Interviewer: The target is the chromate resistance protein from a Chloroflexota bacterium: MSAPEPRAPTQSGSIGSQETKPMQWVTREHPKTDRIACPWLIRKYIDTEAQIVYAPRDEVLSYADQNGAISFDAPGARYTHRDGLCTFEVLVEEYRIVDEAVRLMARVVHGADVAEDRDATPQSPGLLAIADGFAALDITDEEQLRLELPVYDALYAWCQEQVCGCLQSL

The starting minibinder is: QSFSEKVEKFQKEMQKLFQQFQAELKENPGNPEAVIQKFLEIFQDLFKEEMKKAGSKKERRRIIRIYFNYRRQILQLRNKLLAEQ

Modelled complex:
């Protein structure tokens, strides 16, 4: 090993000099469904200390390179839509998150995020309506994230009840 | 009253089992998957029994949330260990 402090291969250039500094995850500003759901998933399952950054669409990748951040849900991002999956689903797959409530939640998010599949669950149009409502408020992206994280906690709790219903129905 | 006591007892029992899981996992570094599978089954069995005893929707909701929080922690650890292989 020629260097005593090599960077992790999947995060080259990201956190080489400050190991205790929170990892940044960067996406497009003006979030709707996927760009709030993914931060919820990241903090819940991937990195509880993650810092979420919203940047102009054309600056997401350059921000990631300059700051060693992980890009998501943007053109060319490390994690983004693929093979018909929304970014939330891609993260569930890539991090091998095995939680039946998260799988149901992913279907709800998918239908809210992917127009062709709006009817994936009965809850998907409702989630989209909430997302549209938050996008219409005159608040910052950071404030929107702060206000919507509890909404996604509540959705997750509902999903937990649904998947456990088949074990202990009434 | 009875609600609070039932949920609190379940929370403490799950915490105790999780501590036992962590200890047993540390003592068996060569076969973590067997320990993980063992405790996933123990947690699920205890959860099923507590759900049968639950008398209200509010009790069921609290039991579900407690169970999934510990299950999530076990599964996250399993995924972390598999990635290190």
């Amino acid at each position: 090993m020629s260097a005593p402090e090599p960077r992790a291969p999947t995060q080259s250039g990201s956190i080489g000099s400050q190991e205790t500094k929170p990892m940044q995850w960067v996406t497009r500003e003006h979030p709707k469904t996927d760009r709030i759901a993914c931060p919820w998933l990241i903090r819940k399952y991937i990195d509880t200390e993650a810092q979420i950054v919203y940047a102009p669409r054309d600056e997401v990748l350059s921000y990631a390179d300059q700051n060693g951040a992980i890009s998501f849900d943007a053109p060319g991002a490390r994690y983004t839509h693929r093979d018909g999956l929304c970014t939330f689903e891609v993260l569930v797959e890539e991090y091998r998150i095995v939680d039946e409530a998260v799988r149901l939640m992913a279907r709800v998010v998918h239908g809210a995020d992917v127009a062709e599949d709006r009817d994936a669950t009965p809850q998907s149009p409702g989630l989209l309506a909430i997302a549209d409502g938050f996008a219409a408020l005159d608040i910052t992206d950071e404030e929107q994230l702060r206000l919507e994280l509890p909404v996604y906690d509540a959705l997750y709790a509902w999903c937990q009840e649904q998947v456990c219903g088949c074990l202990q129905s009434l | 009253q009875s609600f609070s006591e039932k949920v609190e007892k379940f929370q403490k029992e799950m915490q105790k089992l999780f501590q036992q899981f962590q200890a047993e996992l540390k003592e068996n570094p060569g076969n973590p998957e067997a320990v993980i599978q063992k405790f996933l089954e123990i947690f699920q069995d205890l959860f099923k029994e507590e759900m049968k005893k639950a008398g209200s929707k509010k009790e069921r909701r609290r039991i579900i949330r407690i169970y999934f929080n510990y299950r999530r922690q076990i599964l996250q650890l399993r995924n972390k260990l598999l990635a290190e292989q």

Designer: All structures and binding effects here are computed, not measured, and may be mistaken.

Interviewer: The first step is R61Y+F68L+Q76I, in binder helix 3, where the old residues have no reliable contacts because the starting design has no settled placement. Is it positive, negative or null for affinity?

Designer: Negative, most likely. The variant cannot be placed reliably either, so contacts offer no explanation. The starting design remains our reference for comparison.

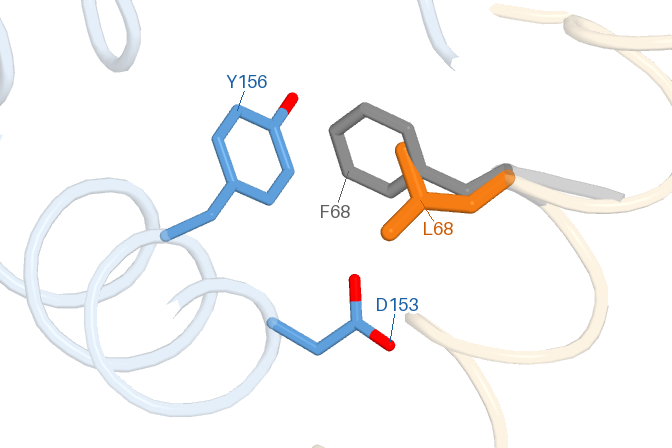
F68L near target D153 and Y156, with the old binder overlaid on the new pose, the old side chain gray, the new one orange and target residues blue. Each close-up shows one of several predicted models, with close polar atoms joined by dashes; the discussion ignores those that don't recur across predictions.

Interviewer: Does R71Q+Q76R+L82R, in the same unplaced helix, impair binding?

Designer: No, predicted binding improves greatly, and this becomes the reference. Q71 rests against target D99, while R76 hydrogen-bonds to the backbone of target K44 and lies against Y45 and T48. Arginine's reach may help there, although R82 sits near a like charge, target R96. No single change can take the credit.

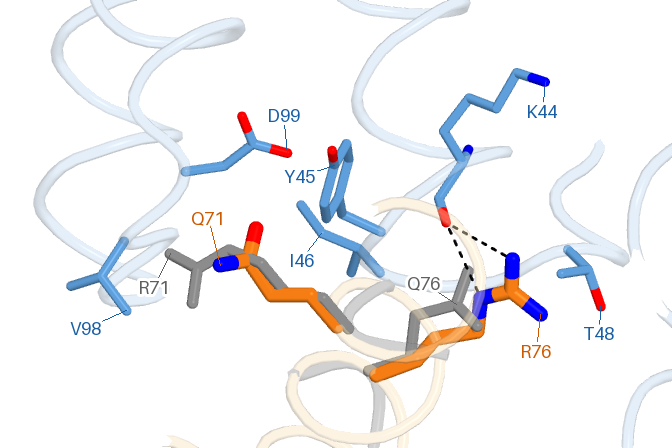
Q76R and R71Q near target K44, Y45, T48 and D99, with the old binder overlaid on the new pose.

Interviewer: In helix 3, F68 touches target D99, A101, Q160 and C164, N79 touches target Y95, and N69 has no lasting partner. What does F68Y+N69W+N79W do to the strength of the complex?

Designer: It is predicted to weaken it sharply. The binder shifts: Y68 lacks the contact with target C164, W69 meets target A8, W79 meets target I46 and Y95, and binder R78 stops packing against target R96. The added bulk may not fit the earlier arrangement.

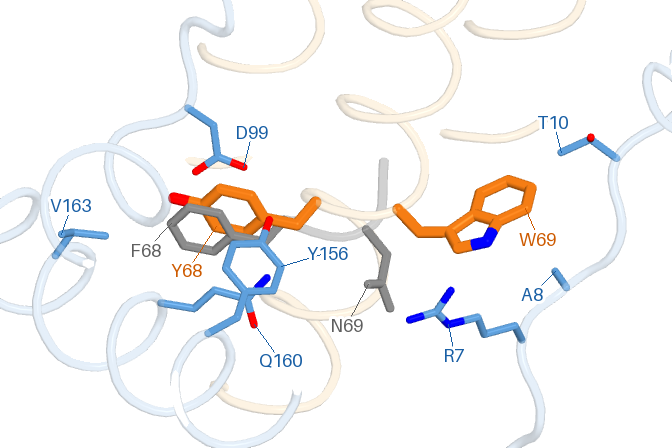
F68Y and N69W near target A8, D99 and Q160.

Interviewer: Loop residue A54 grazes target L170, and R76 engages target K44, Y45 and T48. Could A54V+R76W weaken the interaction?

Designer: Yes, a large weakening is expected. V54 has no stable contact, W76 lies against target P6 through P9 in a shifted pose, and binder N79 leaves target Y95. Tryptophan probably cannot replace arginine's backbone hydrogen bond, though its effect is not isolated.

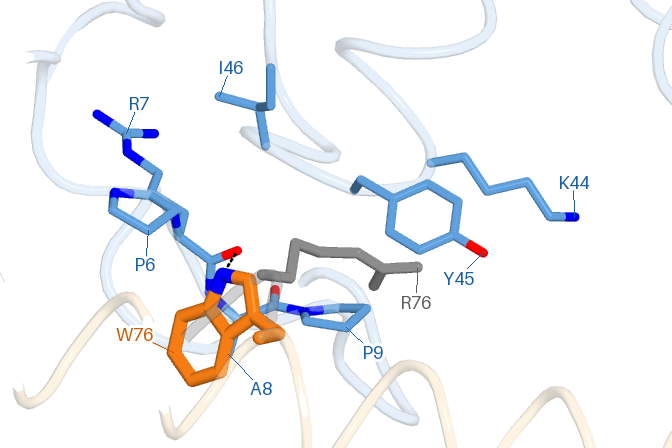
R76W with target P6 through P9, K44 and Y45.

Interviewer: In helix 2, D45 has no steady partner and M51 brushes target C164. In helix 3, R72 leans on target K44 and Y45. How do you rate D45T+M51I+R72E for affinity?

Designer: Negative, by the prediction. E72 gains a salt bridge to target K44 and a hydrogen bond to target Y156, and I51 grazes target C166. But the binder moves, bringing I64 onto target E161 and taking R76 off target T48. An attractive new charge pair may not repay that rearrangement.

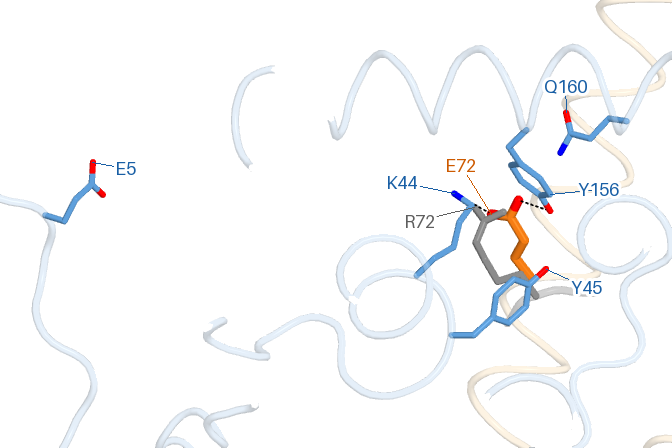
R72E near target K44, Y45 and Y156.

Interviewer: R61, early in helix 3, lies against target E161 and forms a salt bridge with it. Does R61M impair binding?

Designer: Yes, predicted binding is badly impaired, and the binder no longer has a reliable placement. Methionine is long but uncharged, so this lone change suggests that the charge pair helps hold the helix in position.

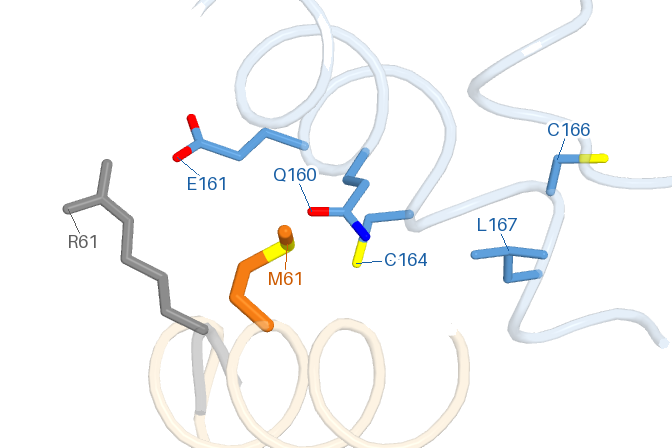
R61M near target Q160, E161 and C164.

Interviewer: Farther along that helix, L75 sits against target Y45 and V98. What does L75T do to the complex?

Designer: Weakens it, in the model. T75 touches target Y45 and I97 in a shifted pose, where binder R65 gains target A157 but R78 loses its packing against target R96. Smaller, more polar threonine probably fills this hydrophobic patch less well.

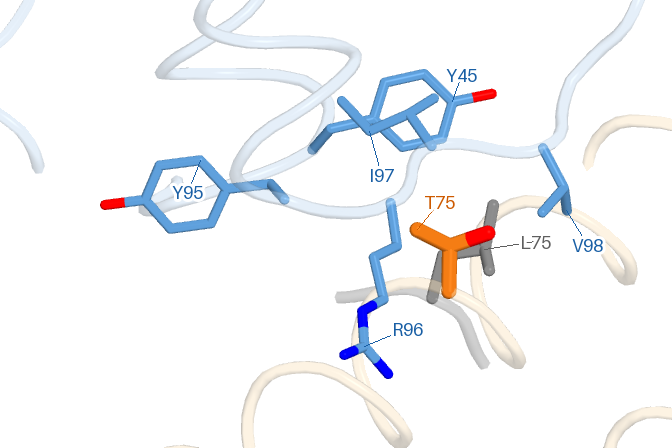
L75T among target Y45, I97 and V98.

Interviewer: R61 pairs with target E161, while I66, on the same binder helix, has no consistent contact. Could R61H+I66Q weaken the interaction?

Designer: Yes, it likely weakens it a great deal, and no dependable pose emerges. Histidine is shorter than arginine and mostly neutral, so a lost salt bridge would fit both this and R61M. I66Q may also contribute.

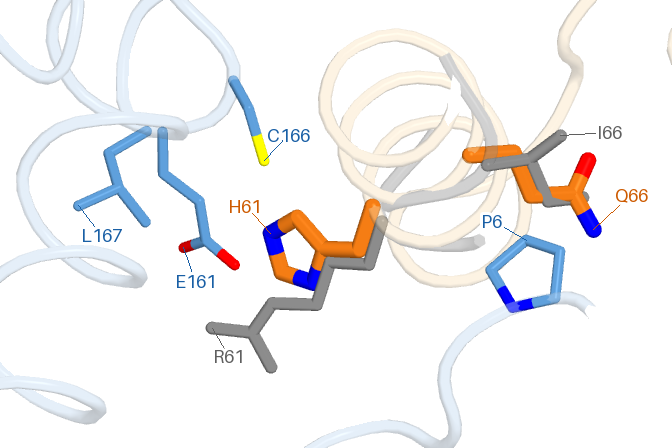
R61H and I66Q with target P6, E161 and L167, the variant overlaid on the earlier pose.

Interviewer: F68 covers target D99, A101, Q160 and C164, and R82, near the end of helix 3, is close to target R96. Rate F68L+R82Y for affinity.

Designer: Strongly negative, most likely. Y82 hydrogen-bonds to target E94 and touches target Y95, but L68 only skims target Q160 and L167. The shifted binder gains some contacts while losing those of F47 with target C164 and L75 with target V98, plus R78's bond to the target R96 backbone. Together with F68Y, this hints that phenylalanine fits best, though neither change is tested alone.

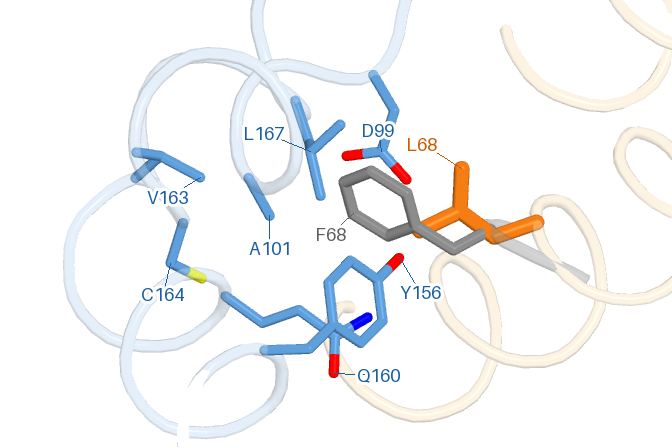
F68L near target D99, A101, Q160 and L167.

Interviewer: Binder Q44, in helix 2, has no regular partner, and R60, in helix 3, hydrogen-bonds to the backbone of target C164. Does Q44K+R60A impair binding?

Designer: No, it improves predicted binding, and both changes join the reference. The binder's K44 makes no steady contact, A60 lightly touches target L167 and L170, and binder R65 settles against target A157. Trimming the arginine may let the helix seat better despite the lost bond, but Q44K could matter too.

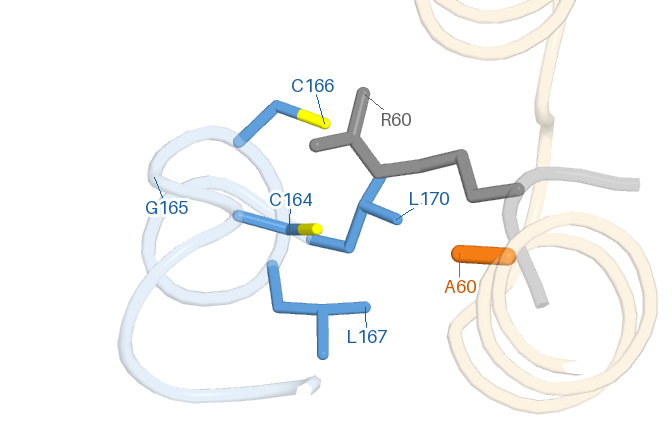
R60A near target C164, L167 and L170.

Interviewer: G55, in the loop before helix 3, just reaches target L170. What does G55K do to the strength of the complex?

Designer: Nothing notable is predicted, so the reference keeps glycine. K55 also only grazes target L170, suggesting that the added side chain finds little to hold at this edge.

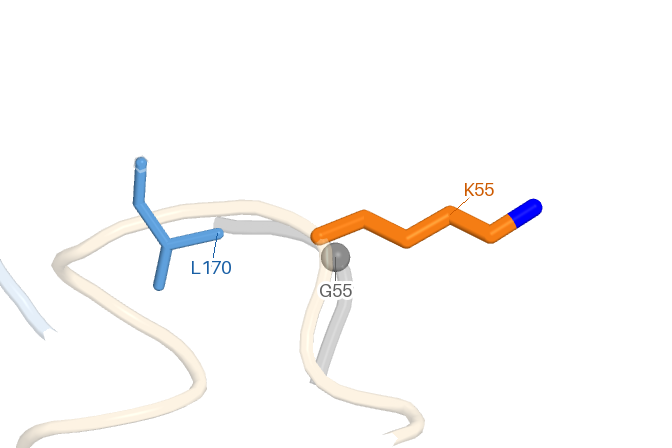
G55K beside target L170.

Interviewer: G55 has that same light contact, while R76 bonds to the target K44 backbone and touches target Y45 and T48. Could G55D+R76N weaken the interaction?

Designer: Yes, it is expected to. D55 still brushes target L170, and N76 keeps the hydrogen bond and the Y45 contact but misses T48. Binder L75 also loses target Y45, and N79 loses target Y95. Arginine's length may matter beyond its hydrogen bond, though the new aspartate could share the blame.

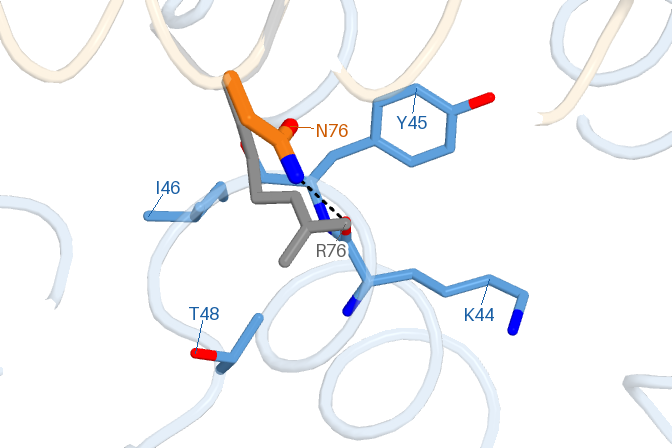
R76N near target K44, Y45 and T48.

Interviewer: N79, in helix 3, hydrogen-bonds to the backbones of target Y45 and Y95 and rests against the latter. Is N79I positive, negative or null for affinity?

Designer: Positive, most likely, and it enters the reference. I79 gives up those bonds and nestles against target Y45, I46 and Y95. This patch seems to prefer a compact hydrophobic side chain, and the earlier tryptophan may have been too large.

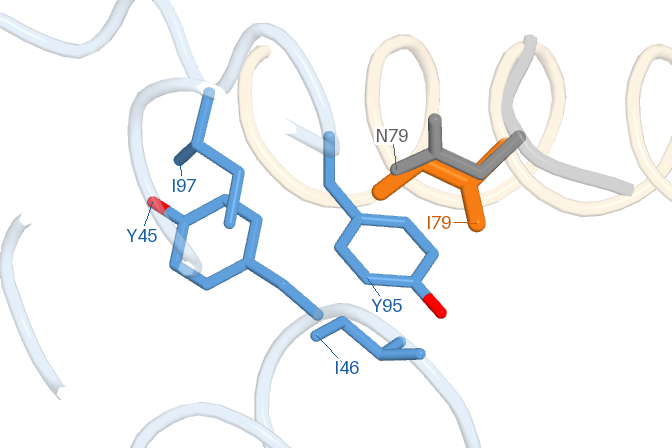
N79I among target Y45, I46 and Y95.

Interviewer: Along helix 3, K57 touches target L170, I64 meets target Q160, C164 and L167, and I79 fills the patch just described. Does K57F+I64L+I79M impair binding?

Designer: Yes, severely, according to the prediction. There is no trustworthy pose from which to read contacts. Leucine and methionine remain hydrophobic, so isoleucine's branched shape may matter, but K57F could equally be responsible.

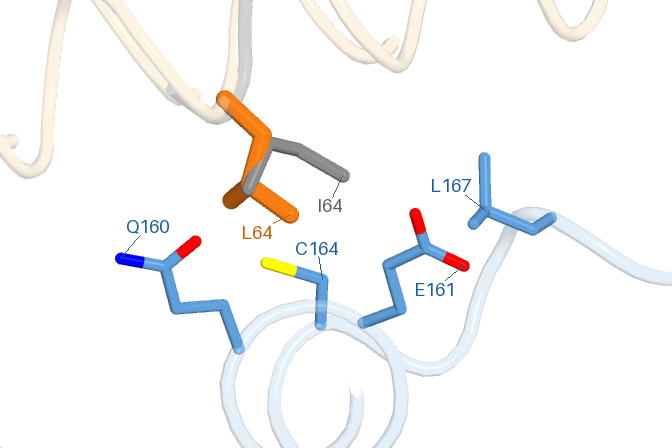
I64L near target Q160, C164 and L167, the variant overlaid on the earlier pose.

Interviewer: With I64 against target Q160, C164 and L167, what does I64K alone do to the complex?

Designer: It greatly weakens the modelled complex. K64 forms a salt bridge with target E161, but binder R61 loses its own bridge to that residue, and K57 leaves target L170. The shift also puts binder R72 near the like charge of target K44. Lysine appears to sacrifice hydrophobic packing just to compete for an acid that already has a partner.

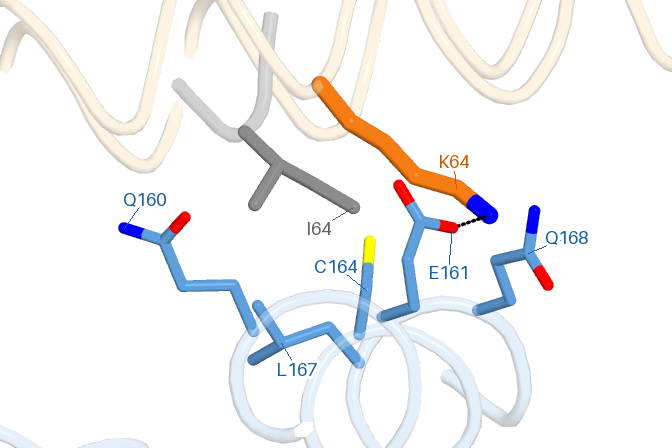
I64K near target E161, C164 and L167.

Interviewer: Binder K16 in helix 1, N31 in a loop and D45 in helix 2 all lack steady target contacts. Could K16S+N31K+D45T weaken the interaction?

Designer: Unlikely; predicted binding stays similar, and the reference is unchanged. The replacements find no partners either. This also suggests that D45T is not the main cost in its earlier combination.

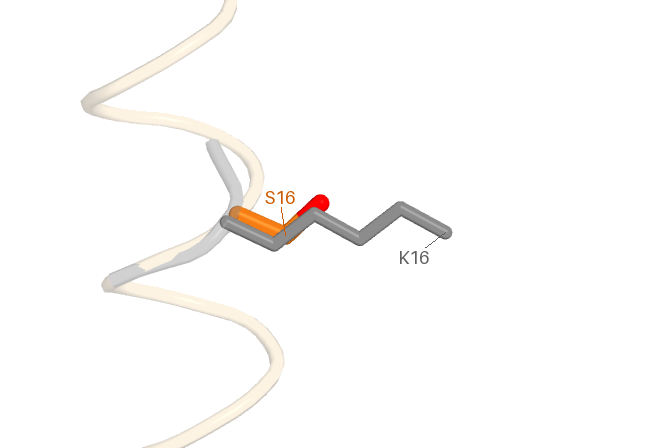
K16S, with no target residue close enough to draw.

Interviewer: In helix 3, K57 rests on target L170, and A60 skims target L167 and L170. R78 lies against target R96 and bonds to its backbone despite their like charges. Rate K57F+A60L+R78I for affinity.

Designer: Very negative, the prediction says, with no reliable placement to explain why. Leucine may crowd position 60, and isoleucine cannot make R78's hydrogen bond. K57F appears in both this and an earlier sharp loss, but never alone.

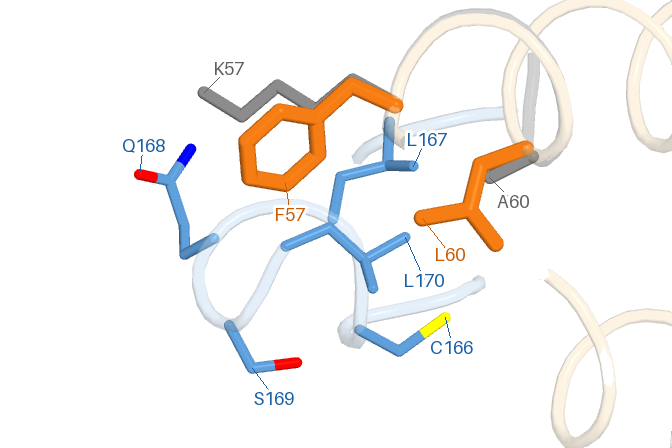
K57F and A60L near target L167 and L170, the variant overlaid on the earlier pose.

Interviewer: Which design comes out best overall?

Designer: The one carrying Q44K+R60A+R71Q+Q76R+N79I+L82R, which has a confidently modelled interface and is predicted to bind far better than the start: QSFSEKVEKFQKEMQKLFQQFQAELKENPGNPEAVIQKFLEIFKDLFKEEMKKAGSKKEARRIIRIYFNYQRQILRLRIKLRAEQ

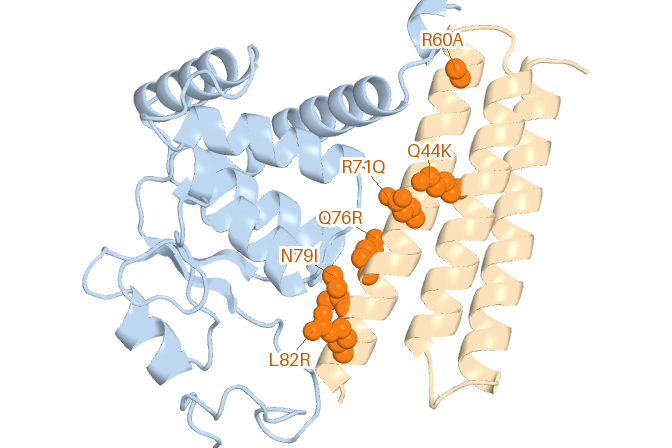
The final complex, with the target pale blue, the binder pale orange and side chains that differ from the start as orange spheres.

Interviewer: What does this target want from a binder?

Designer: The predictions favor an interface carried by helix 3, with well-fitted hydrophobic side chains. Binder L75 and I79 cover the patch formed by target Y45, I46, Y95 and V98. I64 meets target Q160, C164 and L167, and F68 spans target D99, A101 and Q160.

Around these, they favor long arginines: R61, joined by R65, pairs with target E161, while R72 and R76 lie against target Y45 and R78 reaches the target R96 backbone. The favored design also has a small residue at binder position 60 and glutamine at 71. The evidence is clearest at positions 61, 64, 75 and 79, where single changes isolate the effect.

The predictions argue against removing the charge at 61, putting polar residues at 64 or 75 and, less certainly, adding bulky aromatics along this helix. A new salt bridge or hydrogen bond seems a poor trade when it displaces the packing already there.